Interviewer: The target is a helix-turn-helix transcriptional regulator from Microbacterium: MRRAIAHIEAHAKEPLTLEDIAVASGISSRGLQHAFRRALDTTPMEYLRLVRVVGAHEALRAGVPVSVAEVARRWGFSSASRFARYHRDHYGRNPAQVARMF

The starting binder is a nanobody: QVQLQESGGGSVQAGGSLTLSCAASGYTSSIKTMGWFRQAPGKENEGVAAILLPGGITTYADSVKGRFTISRDNAKDTVYLRMNSLKPEDTAIYYCASSSSLGFAASTFRYWGQGTQVTVSS

The predicted pose of the binder on its target:
């Protein structure tokens, strides 16, 4: 469990599959999903998405000189609109509102 | 049902430190996120810091980042807010809150403590 979380957090900006995380953790993909459901009531891939949203949010707060869409891309989101939805779900505001806080 | 009890509030001089504690009781197995909010006189309630349980991912308001640290003990039913380099602007009632959702949106926090006063004098 700890190895999986550490691997997800270290590699969140890279392409990362369930199988990549399972191999890094030394357990099967099914065992990994079961462990995440039991401990966190979520999936490894949903946890990865949460880590990515947090990382992107912190980049926006730091005032990087790039668009919200580019920040989303750098943190592994294929769609700026999908990133915006997840950001609202976890922070309660649009990414643009955070970026304009400068 | 979840009950939250804050402690550790008080008065300090600017530049000083305080640590707040929040003890959770009741149906604590439902708790996914815990956090601290504050309300200063004449201001809206604002999020200060939050921590996901387990996992340990944290977030902070810009105004406290680098000065405040949210943490929990190994018992998992208590979270702390260590407040360093306190400023008069940090004066507020501080509330502990809990959520059954993974995430930091204020609207998901259903259970709230009574609040503890923190006063920072210049």
């Amino acid at each position: 469990m700890r190895r999986a979380i550490a691997h997800i957090e270290a590699h969140a900006k890279e392409p990362l599959t369930l199988e990549d995380i399972a191999v890094a953790s030394g357990i099967s993909s099914r065992g990994l999903q079961h462990a995440f459901r039991r401990a966190l009531d979520t999936t490894p891939m949903e946890y990865l998405r949460l880590v990515r949203v947090v990382g992107a949010h912190e980049a926006l707060r730091a005032g990087v000189p790039v668009s919200v869409a580019e920040v989303a891309r750098r943190w592994g989101f294929s769609s700026a609109s999908r990133f915006a939805r997840y950001h609202r779900d976890h922070y309660g505001r649009n990414p643009a509102q955070v970026a304009r806080m400068f | 049902q979840v009950q939250l009890q804050e402690s550790g509030g008080g008065s300090v001089q600017a530049g000083g430190s305080l640590t707040l504690s929040c003890a959770a009781s009741g149906y604590t197995s439902s708790i996914k996120t815990m956090g601290w909010f504050r309300q200063a006189p004449g201001k809206e309630n604002e999020g200060v810091a939050a921590i996901l349980l387990p996992g340990g991912i944290t977030t902070y308001a810009d105004s406290v980042k680098g000065r405040f640290t949210i943490s929990r003990d190994n018992a998992k039913d208590t979270v702390y807010l260590r407040m360093n380099s306190l400023k008069p602007e940090d004066t507020a009632i501080y509330y502990c809150a809990s959520s059954s959702s993974l995430g930091f949106a204020a609207s998901t926090f259903r259970y709230w403590g009574q609040g503890t006063q923190v006063t920072v004098s210049s």

Designer: Every structure and binding outcome here is computed, not measured.

Interviewer: The first round is G56S in the binder's CDR2, numbering sequentially along each chain. The glycine has no steady target contact. Keep, cut, or indifferent?

Designer: Keep; predicted binding improves, and this becomes the baseline, the design that swaps build on. S56 hydrogen-bonds to target E9 through both backbone and side chain, which probably anchors the loop to that helix.

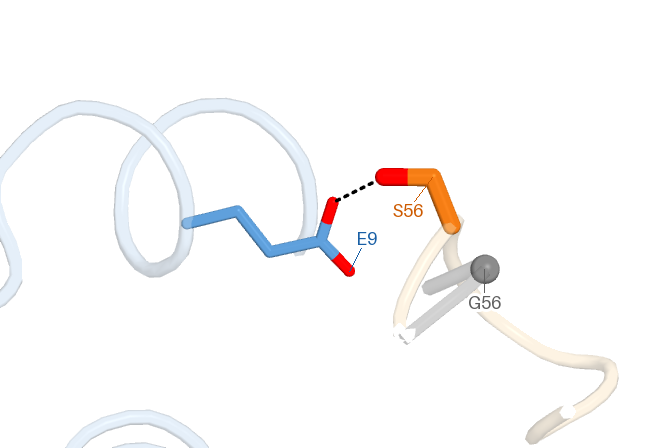
G56S near target E9, with the old binder overlaid on the new pose (old residue gray, new orange, target blue). Dashes in these pictures mark polar contacts in a single prediction; the text counts only contacts that most of the models share.

Interviewer: Next door, binder G55 only grazes target I5, E9 and Y47. Is binding impaired by G55W?

Designer: Yes, severely, in the prediction, so G55 stays. No reliable binding pose emerges. The bulky indole may not fit, or the loop may need a backbone shape that glycine adopts most easily.

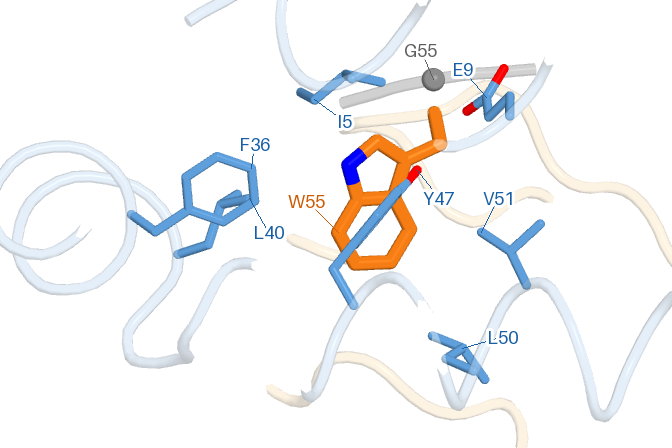
G55W overlaid on the earlier pose, among target residues including I5, E9 and Y47.

Interviewer: In CDR3, F104 rests against target V54. Does F104L gain or lose affinity?

Designer: It loses a great deal of predicted affinity and is dropped. The variant cannot be placed with confidence. Leucine is still hydrophobic, so the shape of the ring may matter.

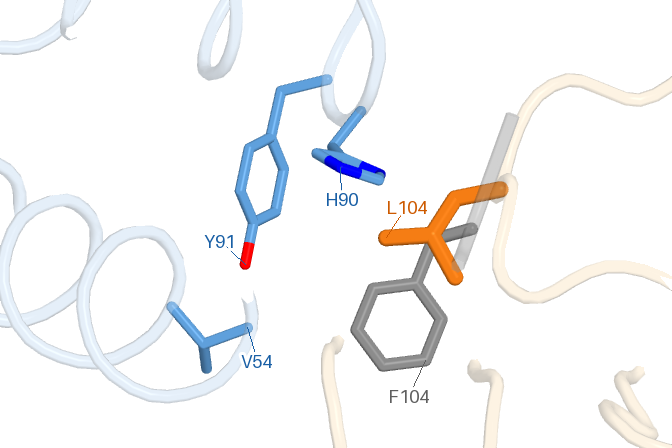
F104L overlaid on the earlier pose, with target V54, H90 and Y91.

Interviewer: Also in CDR3, L102 packs against target T42 and L50. Your verdict on L102H: tighter, looser, or the same?

Designer: Looser, as modelled, so leucine stays. H102 keeps target L50 and adds a backbone hydrogen bond to target H90, but leaves T42. Binder I57 shifts from target E9 to Y47, and binder S56 loses its backbone bond to E9. Those losses may outweigh the gains.

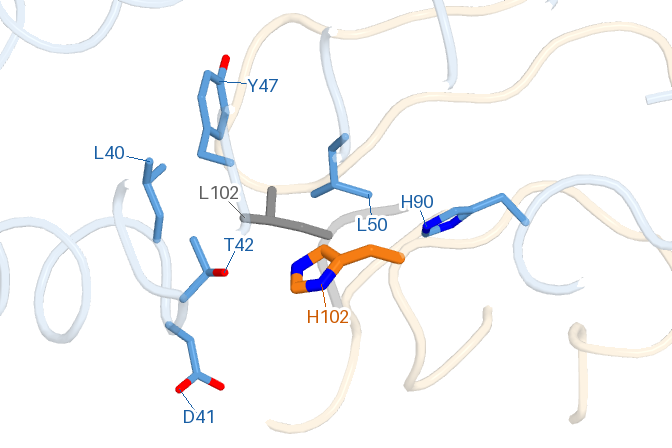
L102H with target T42, L50 and H90.

Interviewer: Now L102H comes with G103P and F104V. The old residues touch target T42 and L50, H90 faintly, and V54, respectively. Keep or cut?

Designer: Cut; predicted binding worsens sharply, with no dependable pose. Proline could distort CDR3, but this round cannot pin the blame on one swap.

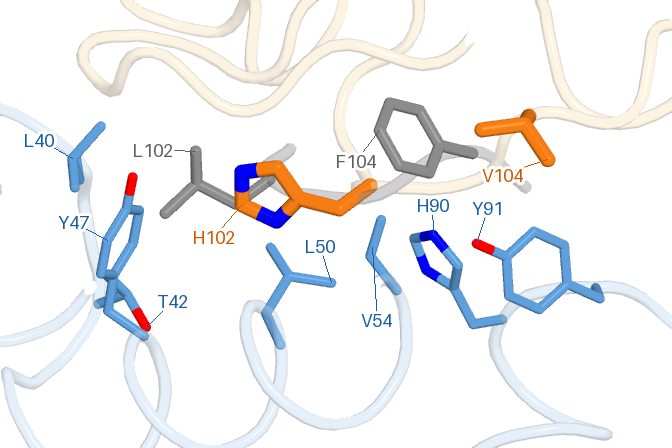
L102H and F104V with target T42, L50, V54, H90 and Y91.

Interviewer: Does L102R, replacing that same leucine against target T42 and L50, impair binding?

Designer: Yes, predicted binding is impaired, and the baseline stands. R102 hydrogen-bonds to the backbone of target L40 and makes a backbone bond to target H90. Binder K32 trades target L40 for a salt bridge with D41, and binder I57 moves from target E9 to Y47 and L50. The new contacts apparently cannot repay the loss of the leucine's packing and of binder S56's backbone bond to E9.

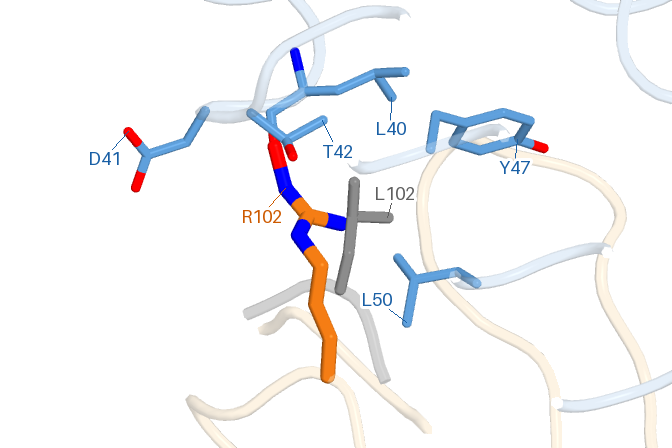
L102R with target L40, D41, T42 and L50.

Interviewer: In CDR1, K32 lies against target L40. Does K32P gain or lose affinity?

Designer: It is predicted to lose heavily, so lysine stays. There is no trustworthy pose. Proline removes the long, charged side chain and restricts the backbone, and either could be costly.

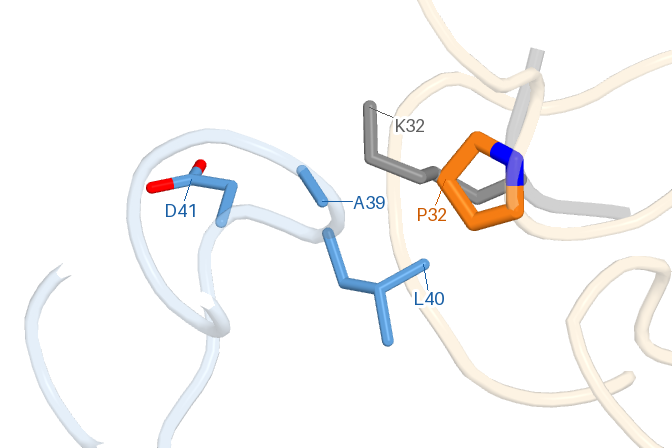
K32P with target A39, L40 and D41.

Interviewer: In CDR2, P54 contacts target L40 and Y47. Is P54A tighter, looser, or the same?

Designer: Tighter by prediction, and it joins the baseline. A54 keeps only the L40 contact, so contacts don't explain the gain. Perhaps the loop settles better without proline's rigid ring.

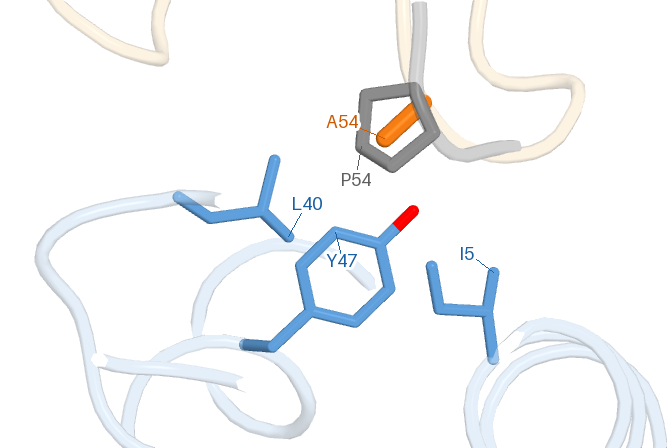
P54A with target I5, L40 and Y47.

Interviewer: L52, in the same loop, leans on target L50. What's your call on L52Y?

Designer: Cut; computed binding is far worse. Yet Y52 packs against and hydrogen-bonds to target H90, while binder L102 gains target L50 and binder F104 gains H90. These contacts don't account for the drop.

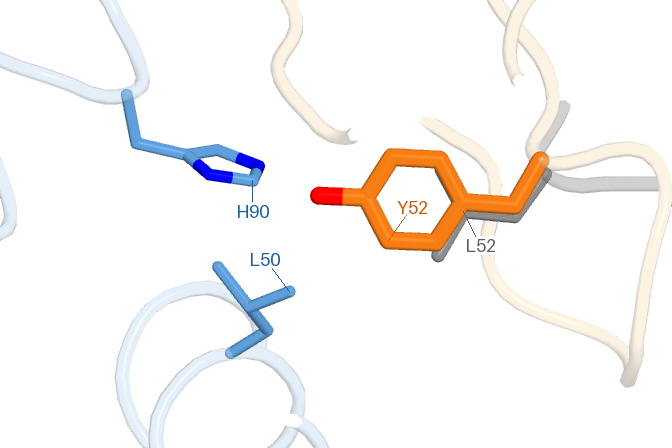
L52Y with target L50 and H90.

Interviewer: CDR2's I57 nestles against target E9, V51 and V54. Is binding impaired by I57V?

Designer: Yes, in the prediction, so isoleucine remains. Valine, a carbon shorter, keeps target E9 and V54 but misses V51, which suggests that filling this hydrophobic patch matters.

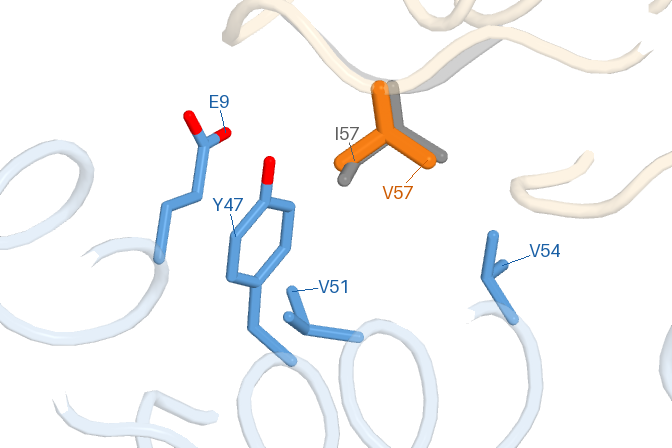
I57V with target E9, Y47, V51 and V54.

Interviewer: In the current baseline, binder F104 packs against target Y91 and bonds backbone to backbone with target H90. Does F104V alone gain or lose affinity?

Designer: It loses predicted affinity and is set aside. V104 keeps that bond and touches the target's H90, Y91 and F102. However, binder A105 loses its backbone bond to H90, binder L102 leaves target T42, and binder I57 trades target E9 for Y47 and L50. The ring may help seat the whole interface, though why valine fares less badly than leucine did is unclear.

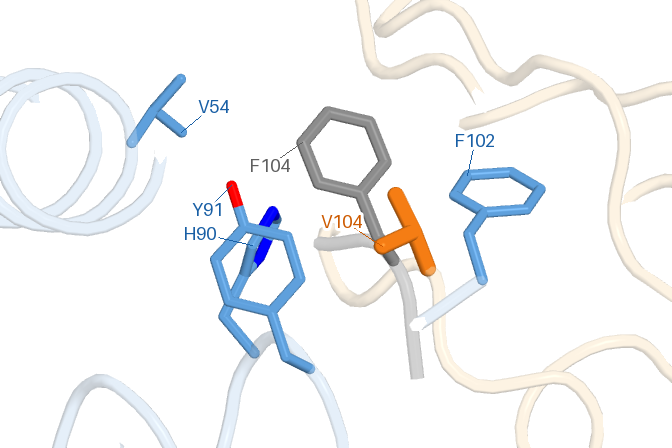
F104V with target V54, H90, Y91 and F102.

Interviewer: And your verdict on F104D, replacing that same ring beside target H90 and Y91?

Designer: Much looser, as modelled, so F104 stays. No convincing pose forms. A charged carboxylate is probably expensive to bury near target V54 and Y91.

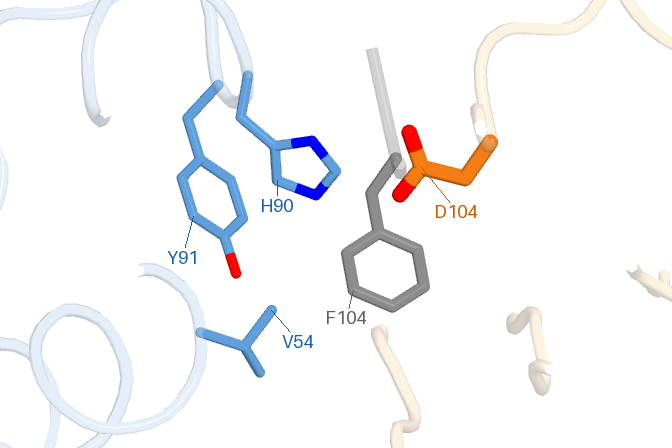
F104D with target V54, H90 and Y91.

Interviewer: This round combines L52Y and T59S in CDR2 with G103S in CDR3. L52 touches target L50, T59 skims target H57, E58, R61 and Y91, and G103 brushes target H90. Keep, cut, or indifferent?

Designer: Keep; predicted binding improves, and all three enter the baseline. Y52 packs against target Y47 and H90 and hydrogen-bonds to H90. S103 hydrogen-bonds to the backbone of target D89 and H90, while S59 only grazes target R61 and Y91. Binder L102 gains target L50 but loses T42, and binder F104 gains H90 packing. Since L52Y alone did badly, one or both serines may accommodate the tyrosine, but neither is tested separately.

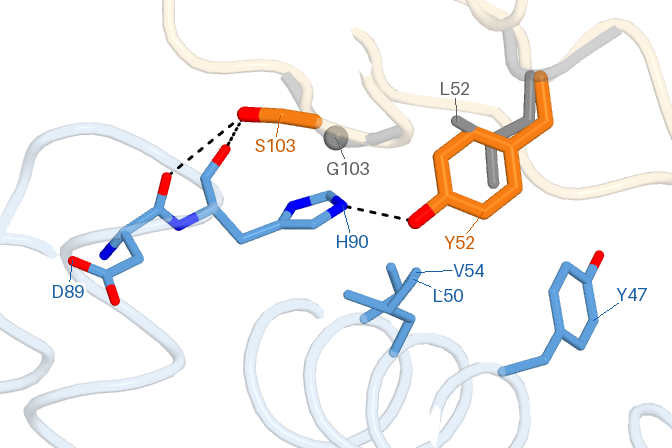
L52Y and G103S with target Y47, L50, D89 and H90.

Interviewer: Binder G55 still lightly touches target I5, E9 and Y47. Does G55R impair binding?

Designer: Yes, greatly, by prediction, and glycine is retained. Arginine might seem a partner for target E9, but no reliable pose results. As with tryptophan, crowding or backbone strain is the likely trouble.

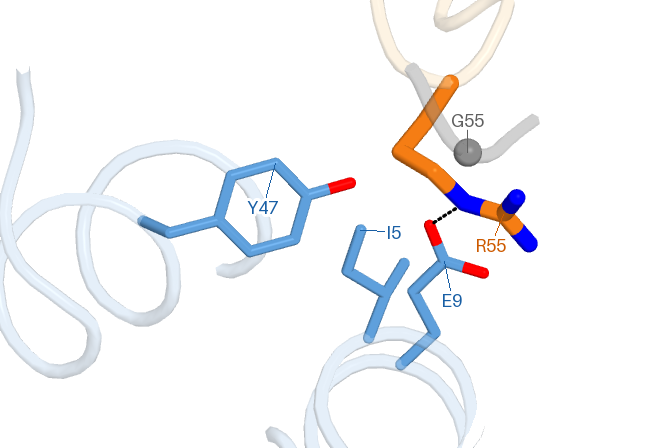
G55R with target I5, E9 and Y47.

Interviewer: Binder I57 still sits against target E9, V51 and V54. Does I57F gain or lose affinity?

Designer: Predicted affinity falls steeply, so the baseline holds. The pose is uncertain. Valine seems too short for this patch, and phenylalanine is probably too bulky.

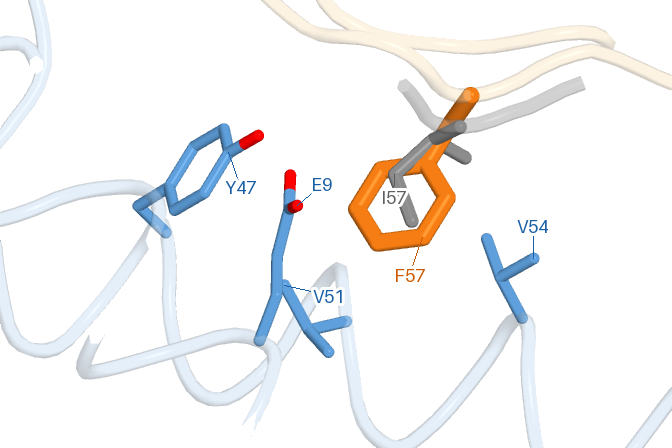
I57F with target E9, Y47, V51 and V54.

Interviewer: Take Y52K, A54P and L102R together. Y52 engages target Y47 and H90, A54 touches target L40, and L102 now meets target Y47 and L50. Tighter, looser, or the same?

Designer: Far looser in the prediction, and none is kept. There is no credible pose to inspect. The set removes the tyrosine, undoes a favorable swap and repeats an unfavorable one, so any of them could contribute.

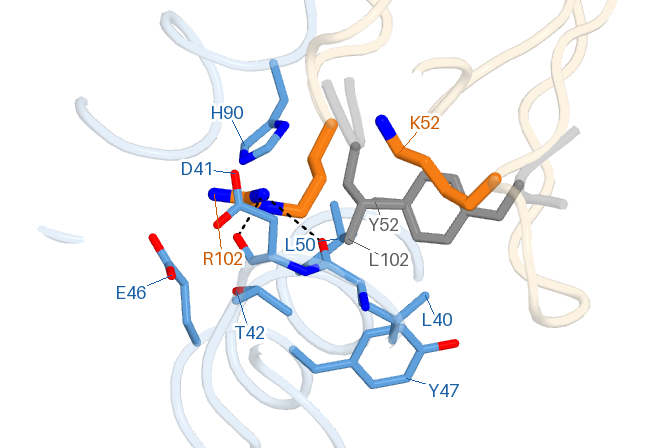
L102R and Y52K with target L40, Y47, L50 and H90.

Interviewer: Give me a call on L102Y, replacing the leucine against target Y47 and L50.

Designer: Keep; modelled binding improves, making this the baseline. Y102 hydrogen-bonds to the backbone of target L40 and packs against target T42 and L50. Binder K32 leaves L40 to pack and form a salt bridge with target D41, and binder Y52 gains L50. Arginine also produced the L40 bond and that salt bridge, so tyrosine's advantage may be offering a hydrogen bond while its ring supplies packing.

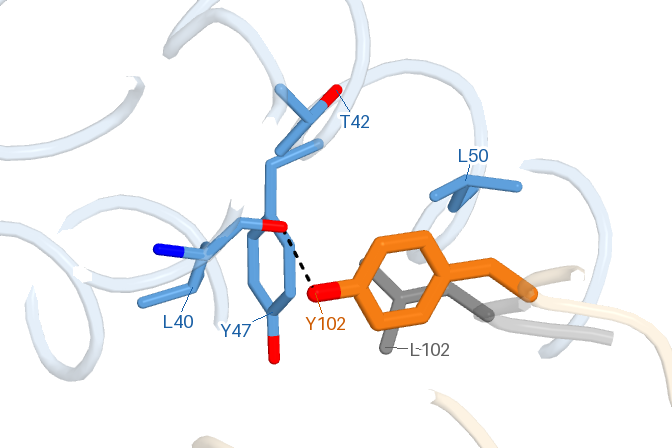
L102Y with target L40, T42, Y47 and L50.

Interviewer: Binder S59 makes only glancing contact with target E58, R61 and Y91. Is binding impaired by S59N?

Designer: No, predicted binding is about the same, and serine stays. N59 gains a hydrogen bond to target R61, but binder Y52 loses target L50 and binder I57 loses target V51. The effects may cancel.

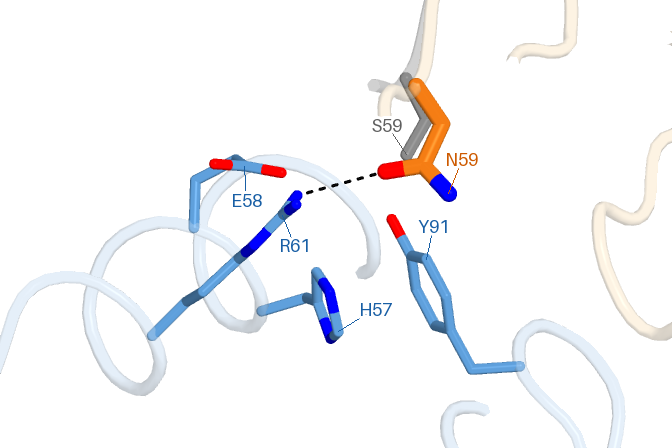
S59N with target H57, E58, R61 and Y91.

Interviewer: Binder S56 holds target E9 by backbone and side-chain hydrogen bonds. Does S56D gain or lose affinity?

Designer: It loses much of its predicted affinity and is dropped. D56 has no steady target contact, and binder Y52, I57 and F104 lose their packing against target Y47, E9 and H90, respectively. Aspartate lacks serine's hydroxyl donor and probably repels the glutamate.

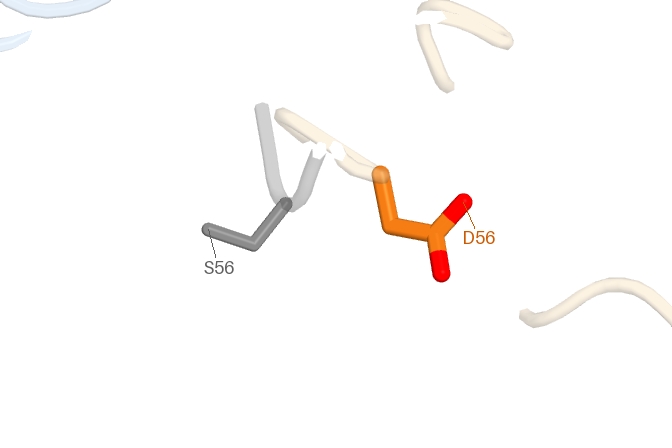
S56D with the old binder overlaid on the new pose and no target residue near enough to draw.

Interviewer: Which design is best overall?

Designer: The one carrying L52Y, P54A, G56S, T59S, L102Y and G103S. It is predicted to bind far better than the start, with a confidently modelled interface: QVQLQESGGGSVQAGGSLTLSCAASGYTSSIKTMGWFRQAPGKENEGVAAIYLAGSITSYADSVKGRFTISRDNAKDTVYLRMNSLKPEDTAIYYCASSSSYSFAASTFRYWGQGTQVTVSS

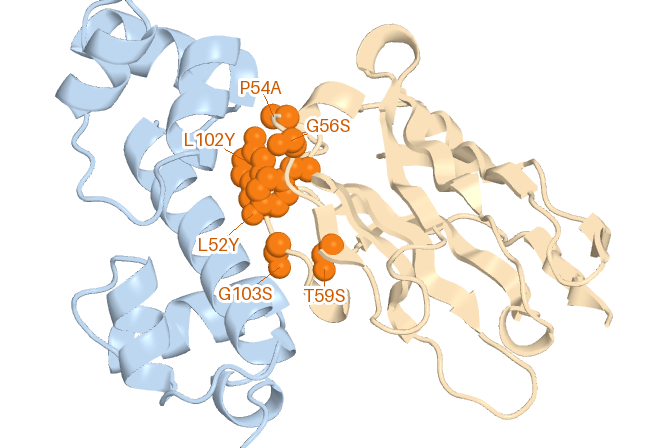
The final complex, target pale blue and binder pale orange, with side chains that differ from the start as orange spheres.

Interviewer: What does this target want from a binder?

Designer: In CDR2, the predictions favor a small hydrogen-bond donor at 56 for target E9, isoleucine at 57 for target V51 and V54, alanine over proline at 54, and glycine at 55. Tyrosine at 52, against target Y47, L50 and H90, is favored only in the company of the serines at 59 and 103.

In CDR3, they favor tyrosine at 102, which both packs and hydrogen-bonds, and phenylalanine at 104 against target H90 and Y91. Binder S103, F104 and A105 all hydrogen-bond to the target backbone around H90. Elsewhere, binder K32 pairs with target D41. Framework Y60 and D62 engage target R61, and framework K65 pairs with target E58, though no swap tests these three.

The predictions argue against bulk at binder 55, an acid at 56, valine or phenylalanine at 57, proline at 32, histidine or arginine at 102, and removing the ring at 104. They also suggest that a new hydrogen bond is worth little when it costs existing packing.